Side-chain changes in a minibinder against a Pseudomonas DUF3077 protein

A tryptophan marks one end of the largely helical site examined on the target, a DUF3077 domain-containing protein from Pseudomonas. The binder was a 78-residue minibinder. All complexes described here were modelled, and every outcome is a prediction drawn from them rather than a measurement.

Target sequence, possibly a single domain of the protein: MKQLRAEPETAGVTSFSGCNLDGQSLFKVNPEVPVSDALEHASCLMDCANKLAVMAACELEDPGAALWAVHYLNEMAKALVDDVTTGVFIASKGAK

Starting binder sequence: SDEELLRELRRAIARGERLFARARDPRQRYLVYSNVYLRIRVVYLKLYLRHGEDSEPVREVRELLREFQEFVAEERRR

Folding the sequences together gives this model.
């Protein structure tokens, strides 16, 4: 038994990785993932992004690929945090 | 614990502020800002779920966010 009270879950509505001028996105956060799991994954993504950002700023002569990797990891983390925020909001307002 | 979350967040903010001040490329500055902002949001959500919106730990995270945003605004004016 995971919890006696309902844990908020991802809403499944946040899209990311825009791919064209029409604003279409390639990926979307899956719904119904526990917030605690989603936030832990977001933290891992941000840790990886931070390490690459330090490498790009301090160690690499040509940081281009590292900066793109930082961008994509941050984009994924942002999508998770945004979707969690939406999921928490829904749980707070739709308590039925 | 709450104190461990806040301590780790303060360290992450301080590290991000140093990186932001050193970065000359606008893209690097944006990525550093985004990373720190997201870390603040994660800690906010964890403490919000534990204690609710009107709790002392959540107010402290809001203050940390405000201070970080003031730092960034000041760096952009230089």
């Amino acid at each position: 038994m995971k919890q006696l009270r309902a844990e908020p879950e991802t809403a499944g509505v946040t899209s990311f990785s825009g791919c064209n001028l029409d604003g279409q996105s390639l990926f979307k956060v899956n719904p119904e993932v526990p917030v605690s799991d989603a936030l832990e994954h977001a933290s891992c993504l941000m840790d990886c992004a931070n390490k690459l950002a330090v490498m790009a700023a301090c160690e690499l002569e040509d940081p281009g690929a590292a900066l793109w990797a930082v961008h994509y990891l941050n984009e994924m983390a942002k999508a998770l945090v945004d979707d969690v925020t939406t999921g928490v909001f829904i749980a707070s307002k739709g308590a039925k | 614990s709450d104190e461990e979350l806040l301590r780790e967040l303060r360290r992450a903010i301080a590290r991000g502020e140093r990186l932001f001040a050193r970065a000359r490329d606008p893209r690097q500055r944006y990525l550093v800002y985004s990373n720190v902002y997201l870390r603040i949001r994660v800690v906010y959500l964890k403490l919000y779920l534990r204690h609710g919106e009107d709790s002392e730990p959540v107010r402290e995270v809001r203050e940390l966010l405000r201070e970080f945003q003031e730092f960034v605004a000041e760096e952009r004016r230089r």

The binder initially engaged the target mainly through its second helix. Binder R27, Q28 and L31 lay against the region of target L67, W68, V70 and H71. Binder N35, L38, R39, R41 and V42 covered the middle of the site, around target M46, N74 and V81, while binder L45, K46, Y48 and L49 reached target L39 or V88. From the first helix, L19 rested on target V54. All changes were made in the binder, and each step was compared with the working design, the best obtained up to that point.

Step 1 introduced R27->M/L45->M/K46->D, and predicted affinity decreased sharply. Binder R27 had rested on target W68, and binder L45 and K46 on target L39. The variant could not be placed reliably, so its contacts were unknown. A short, charged aspartate beside a leucine was one plausible liability, but the changes were not separated.

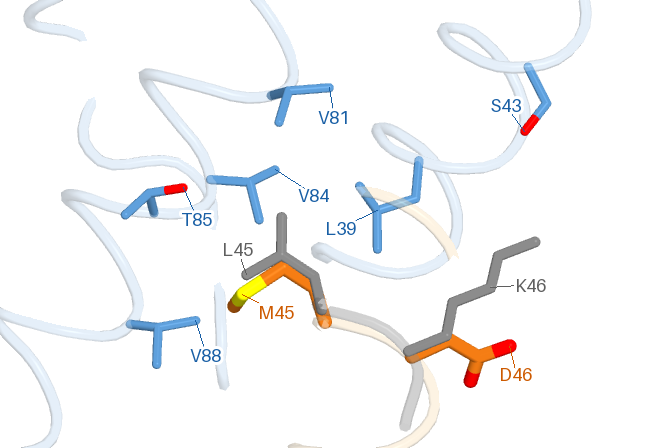
Binder L45->M and K46->D near target L39, S43, V84 and V88, with old side chains in gray, new ones in orange and target residues in blue. In every panel, a dashed line is a polar contact in that particular model; the discussion ignores those that don't recur across predictions.

In step 2, Q28->Y/R39->N/R41->Y was predicted to be very harmful, and no dependable binding geometry emerged. Binder Q28 had touched target L67, while R39 and R41 had formed salt bridges with target D47 and D82, respectively. Neither asparagine nor tyrosine carries the positive charge those pairings require, which may have contributed.

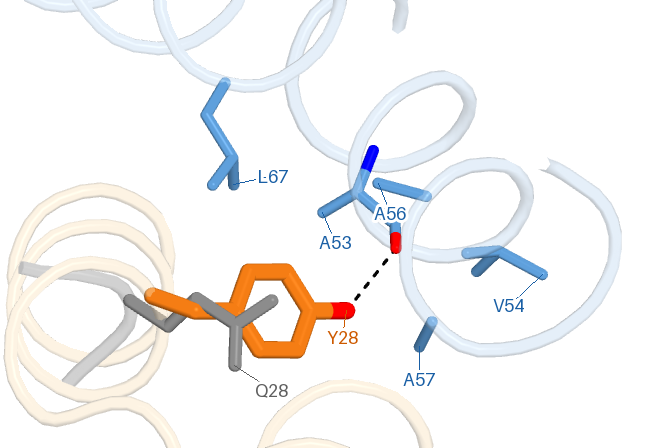
Binder Q28->Y beside target A53, V54, A57 and L67.

With S34->E in step 3, the modelled interface improved. The serine, on the second helix, had only grazed target N74, whereas the longer glutamate lay against it and formed a hydrogen bond, as a carboxylate can with an amide. Elsewhere, binder L19 gained contact with target A53, and Q28 reached target A57 and hydrogen-bonded to the A53 backbone, suggesting a closer overall fit. This variant became the working design.

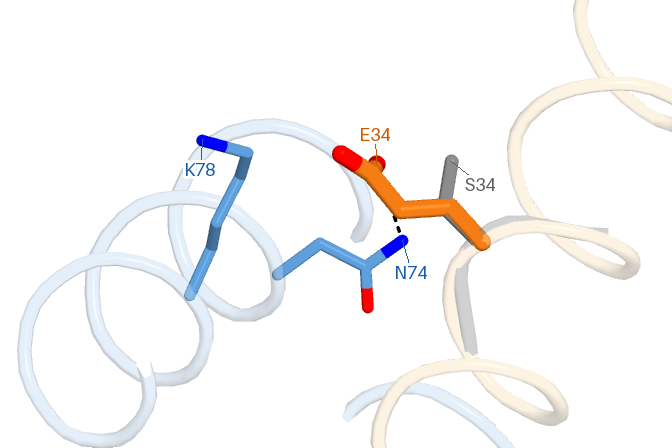
Binder S34->E with target N74 and K78.

Step 4 combined R22->G/Q28->R/L45->M, and the modelled interface deteriorated markedly. Binder M45 added target V84 and V88 to the existing L39 contact. However, R28 kept only target A57, losing L67 and the hydrogen bond to A53, and binder L19 also left A53. Glycine removed a marginal contact with target C58 and may have weakened the first helix. The extra contacts at position 45 evidently did not compensate.

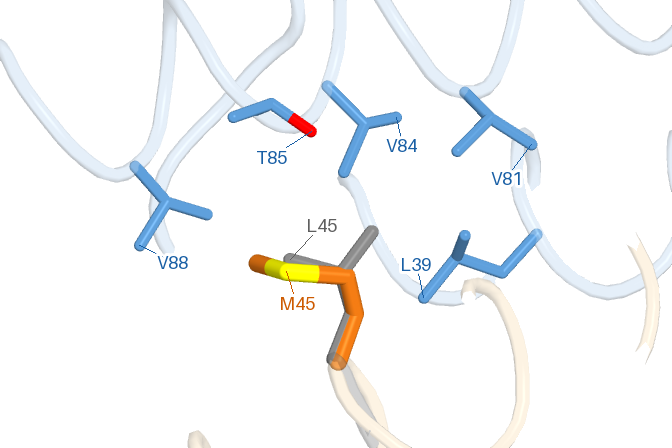
Binder L45->M among target L39, V81, V84 and V88.

Step 5, R27->I/L45->V/Y48->H, brought a large decrease in predicted affinity. Binder R27 had lain across target L67 and W68, but isoleucine held no persistent contact. Histidine scarcely reached target V88, which the tyrosine had covered, although V45 retained target L39 and added V84. The shorter side chains probably left nonpolar surface uncovered at both ends of the site.

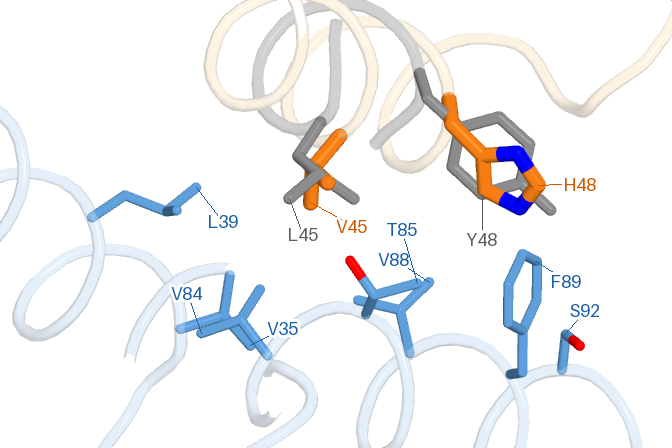
Binder L45->V and Y48->H near target L39, V84 and V88.

In step 6, L19->E/L38->Y/R41->K was predicted to be strongly harmful, and the binder's placement became uncertain. Binder L19 had covered target A53 and V54, and L38 had fitted among target M46, A77, K78 and V81. A charge at the former and a bulky ring at the latter could each have disrupted packing. Lysine preserved the charge of R41, though with less reach.

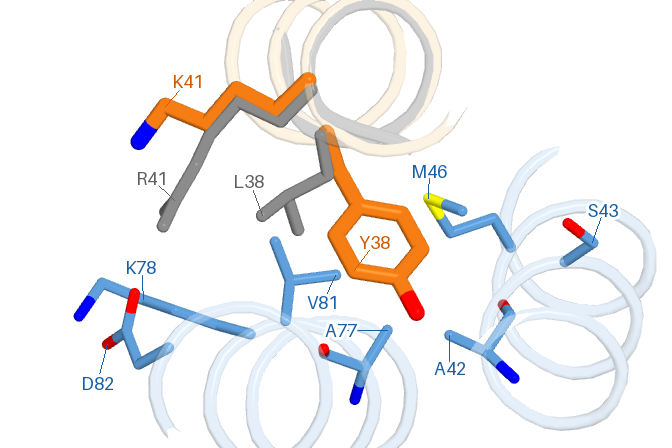
Binder L38->Y and R41->K, laid onto the earlier design's pose, with target M46, A77, K78, V81 and D82.

Step 7 tested R27->F/Q28->F/R39->H, which left predicted affinity essentially unchanged. Binder F27 exchanged target W68 for H71 while keeping L67, and F28 packed against target A53, A57 and L67 without the former hydrogen bond. H39 stayed on target M46 but lost both the bond to its backbone and the D47 salt bridge. Binder R15 and K46 gained hydrogen bonds to target N50 and S43, respectively, and L38 reached target N74. Gains and losses may have cancelled, and the changes were not kept.

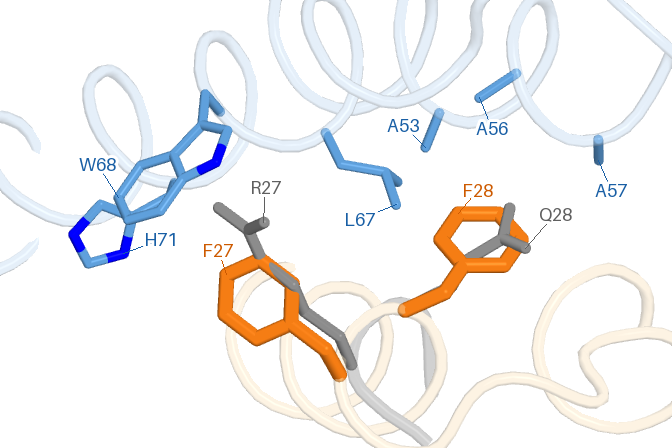
Binder R27->F and Q28->F with target A53, A57, L67, W68 and H71.

After L31->F/R39->Y/K46->I in step 8, the modelled interface deteriorated severely, with no trustworthy arrangement of the chains. Binder L31 had nestled against target L67, V70 and H71, where a rigid ring may not have fitted. Tyrosine also removed the charge facing target D47, and isoleucine replaced the lysine on target L39, so the cause remained unresolved.

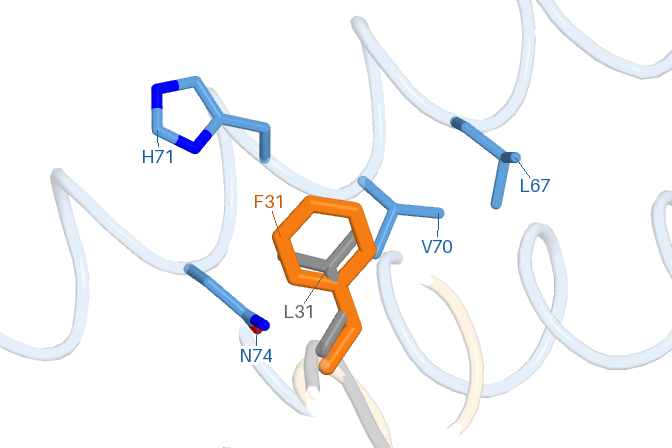
Binder L31->F beside target L67, V70, H71 and N74.

Step 9 made the changes E34->D/L38->E/R39->N, and predicted affinity fell steeply. The complex was too uncertain for contacts to be assigned. The changes shortened the side chain bonded to target N74, placed a carboxylate in the mostly nonpolar space by target M46, A77 and V81, and removed the partner of target D47. Any of these could have been costly.

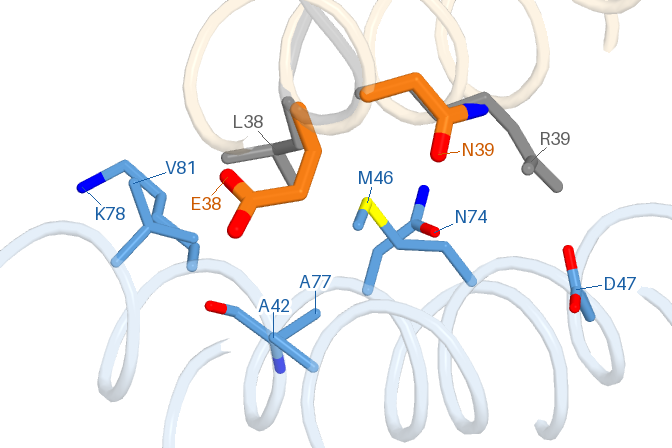
Binder L38->E and R39->N, laid onto the earlier design's pose, with target M46, D47, A77 and V81.

In step 10, L31->V alone was predicted to be very harmful. Valine kept target V70 and the hydrogen bond from the binder backbone to target N74, but no longer reached L67 or H71. Binder R27 also lost target W68, and E34 lost its hydrogen bond to N74. Hydrophobic character was therefore insufficient here: the length of leucine appeared to fill the space and support the neighbouring contacts.

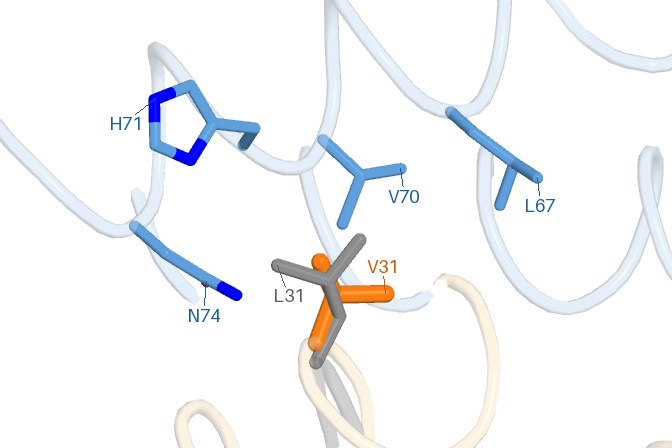
Binder L31->V with target L67, V70, H71 and N74.

Step 11 introduced R27->W/Q28->F/Y37->H, and predicted affinity increased. Binder W27 retained target L67 and W68 and added H71. F28 traded the glutamine's hydrogen bond for packing on target A53, while keeping A57 and L67. Position 37 had no lasting target contact before or after. Broad rings plausibly suited this aromatic and aliphatic patch, and unlike in step 7, the contacts with target W68 and D47 survived. Individual contributions were not isolated, and all three changes entered the working design.

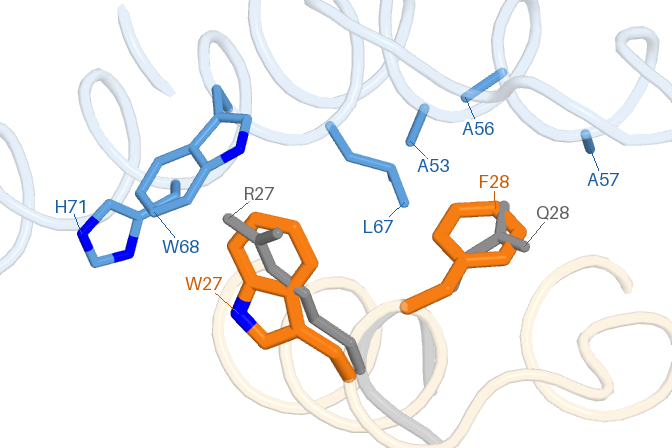
Binder R27->W and Q28->F against target A53, A57, L67, W68 and H71.

A12->K, in step 12, made no appreciable difference to predicted affinity. The alanine on the first helix had not engaged the target, whereas lysine formed a salt bridge with target D47. That aspartate was already paired with binder R39, so a further partner may have added little. The change was not retained.

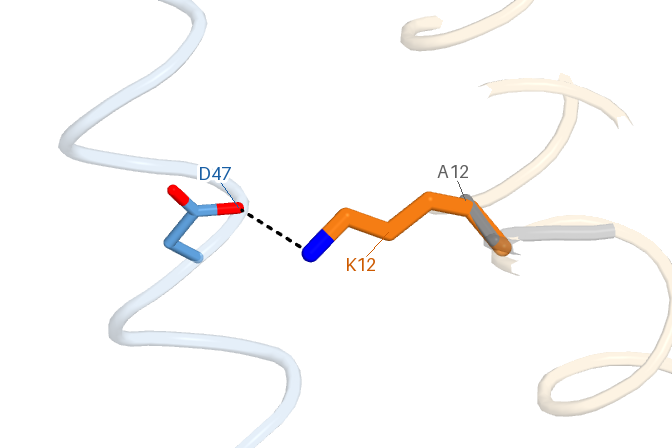
Binder A12->K and target D47.

Step 13 applied W27->R/F28->Q/E34->S, and the modelled interface deteriorated greatly. With the starting residues restored, binder position 27 touched only target W68, position 28 only L67, and position 34 lost its hydrogen bond to N74. H37 was still present, so it could not sustain the earlier gains alone. The result supported the joint value of W27, F28 and E34.

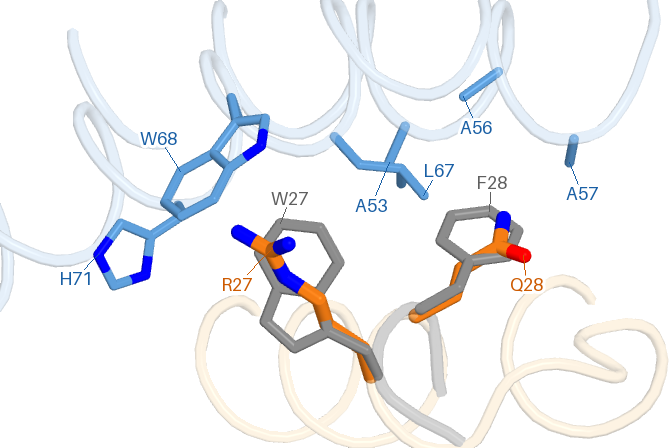
Binder W27->R and F28->Q with target A53, A57, L67, W68 and H71.

In step 14, N35->E decreased predicted affinity. The binder's asparagine had hydrogen-bonded to target N74 and to the backbone of target M46, whereas glutamate merely rested against M46. Binder L19 also lost target A53, and L38 lost M46. An amide can both donate and accept hydrogen bonds, and the longer carboxylate, normally only an acceptor, probably could not reproduce that bridge.

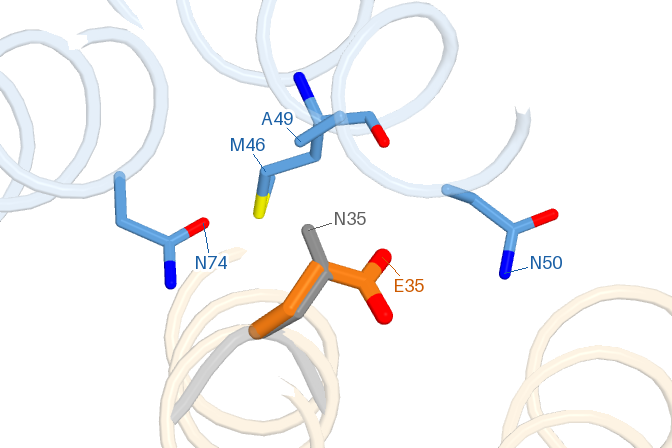
Binder N35->E among target M46, A49, N50 and N74.

R15->S in step 15 was predicted to be harmless but gave no advantage. Both side chains on the first helix only brushed target N50, consistent with a peripheral position. Binder R22 gained a hydrogen bond to the backbone of target A57 without evident benefit, and the working design stayed as it was.

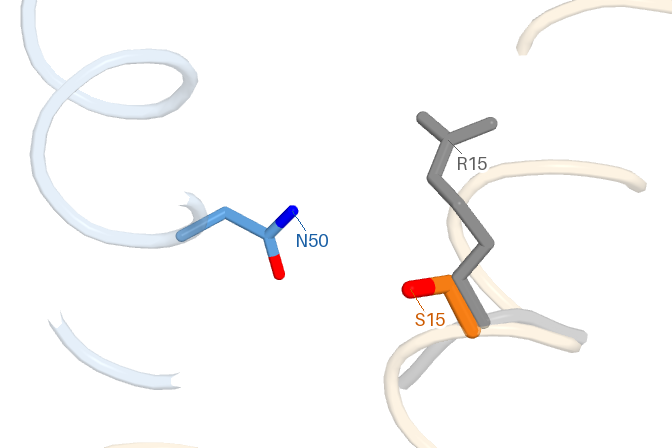
Binder R15->S near target N50.

Step 16 combined L5->I/A12->K/K46->R, and the modelled interface was about as good as before. Binder position 5 remained out of contact, K12 again paired with target D47, and R46 replaced packing on target L39 with a hydrogen bond to target S43. Another long, basic side chain thus seemed acceptable at position 46, but none of the changes was carried forward.

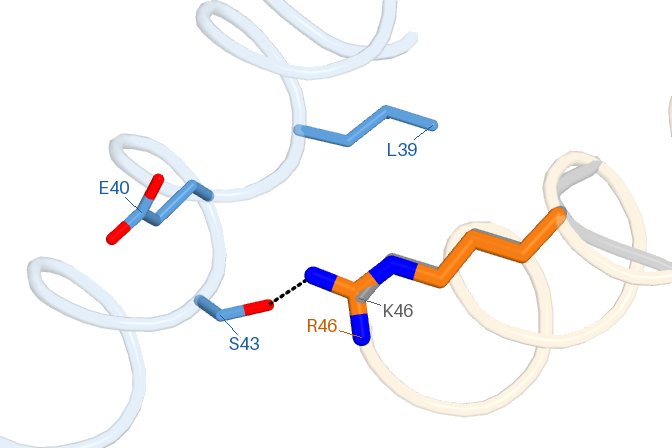
Binder K46->R with target L39, E40 and S43.

With F28->Y/R41->V/K46->L in step 17, predicted affinity dropped substantially. Binder Y28 preserved the phenylalanine's contacts and added a hydrogen bond to the target A53 backbone, and L46 stayed on target L39. V41 kept target V81 but lost the salt bridge to D82 and the hydrogen bond to T85, while binder L19 left target A53. Loss of the arginine's polar contacts was the likeliest explanation, although it was not tested alone.

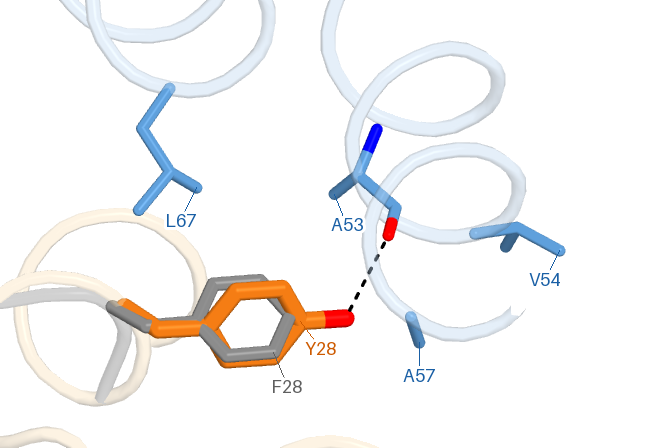
Binder F28->Y beside target A53, V54, A57 and L67.

In step 18, V36->T was predicted to be neutral. Neither of these similarly shaped side chains on the second helix made sustained contact with the target. Binder L19 lost target A53, for no obvious reason and at no apparent cost. The change was not adopted.

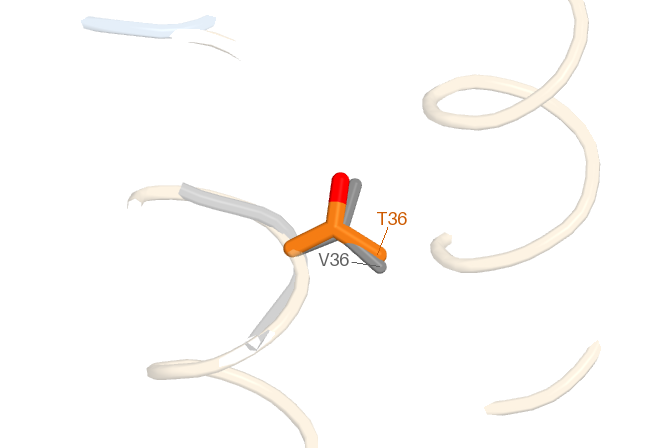
Binder V36->T, with no target residue near enough to be drawn.

The best design overall was that of step 11, carrying R27->W/Q28->F/S34->E/Y37->H. Its interface was modelled with confidence, and its predicted affinity was far above that of the starting binder.

Final binder sequence: SDEELLRELRRAIARGERLFARARDPWFRYLVYENVHLRIRVVYLKLYLRHGEDSEPVREVRELLREFQEFVAEERRR

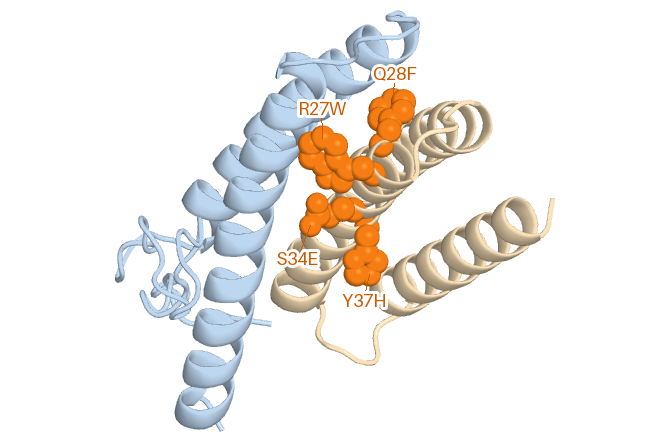
The whole final complex, with the target in pale blue, the binder in pale orange and side chains that differ from the start as orange spheres.

The predictions favored a binder helix combining close nonpolar packing with well-placed polar groups. Aromatic side chains at binder positions 27 and 28, tryptophan and phenylalanine in the best design, covered target A53, A57, L67, W68 and H71, with leucine at 31 packed alongside. Around target N74, the models preferred glutamate at binder position 34 and asparagine at 35. Binder L38 and V42 covered the nonpolar centre, flanked by R39 and R41 paired with target D47 and D82. Binder L19, L45, K46, Y48 and L49 completed the edges, although the evidence for these and the central residues came only from contacts or combined changes.

The clearest things to avoid were shortening binder L31 to valine and replacing N35 with glutamate. Less directly, the predictions argued against charge or extra bulk at position 38, shortening the side chains at 27 and 48, and removing the arginine at 41. Additional polar contacts at the periphery brought no predicted benefit.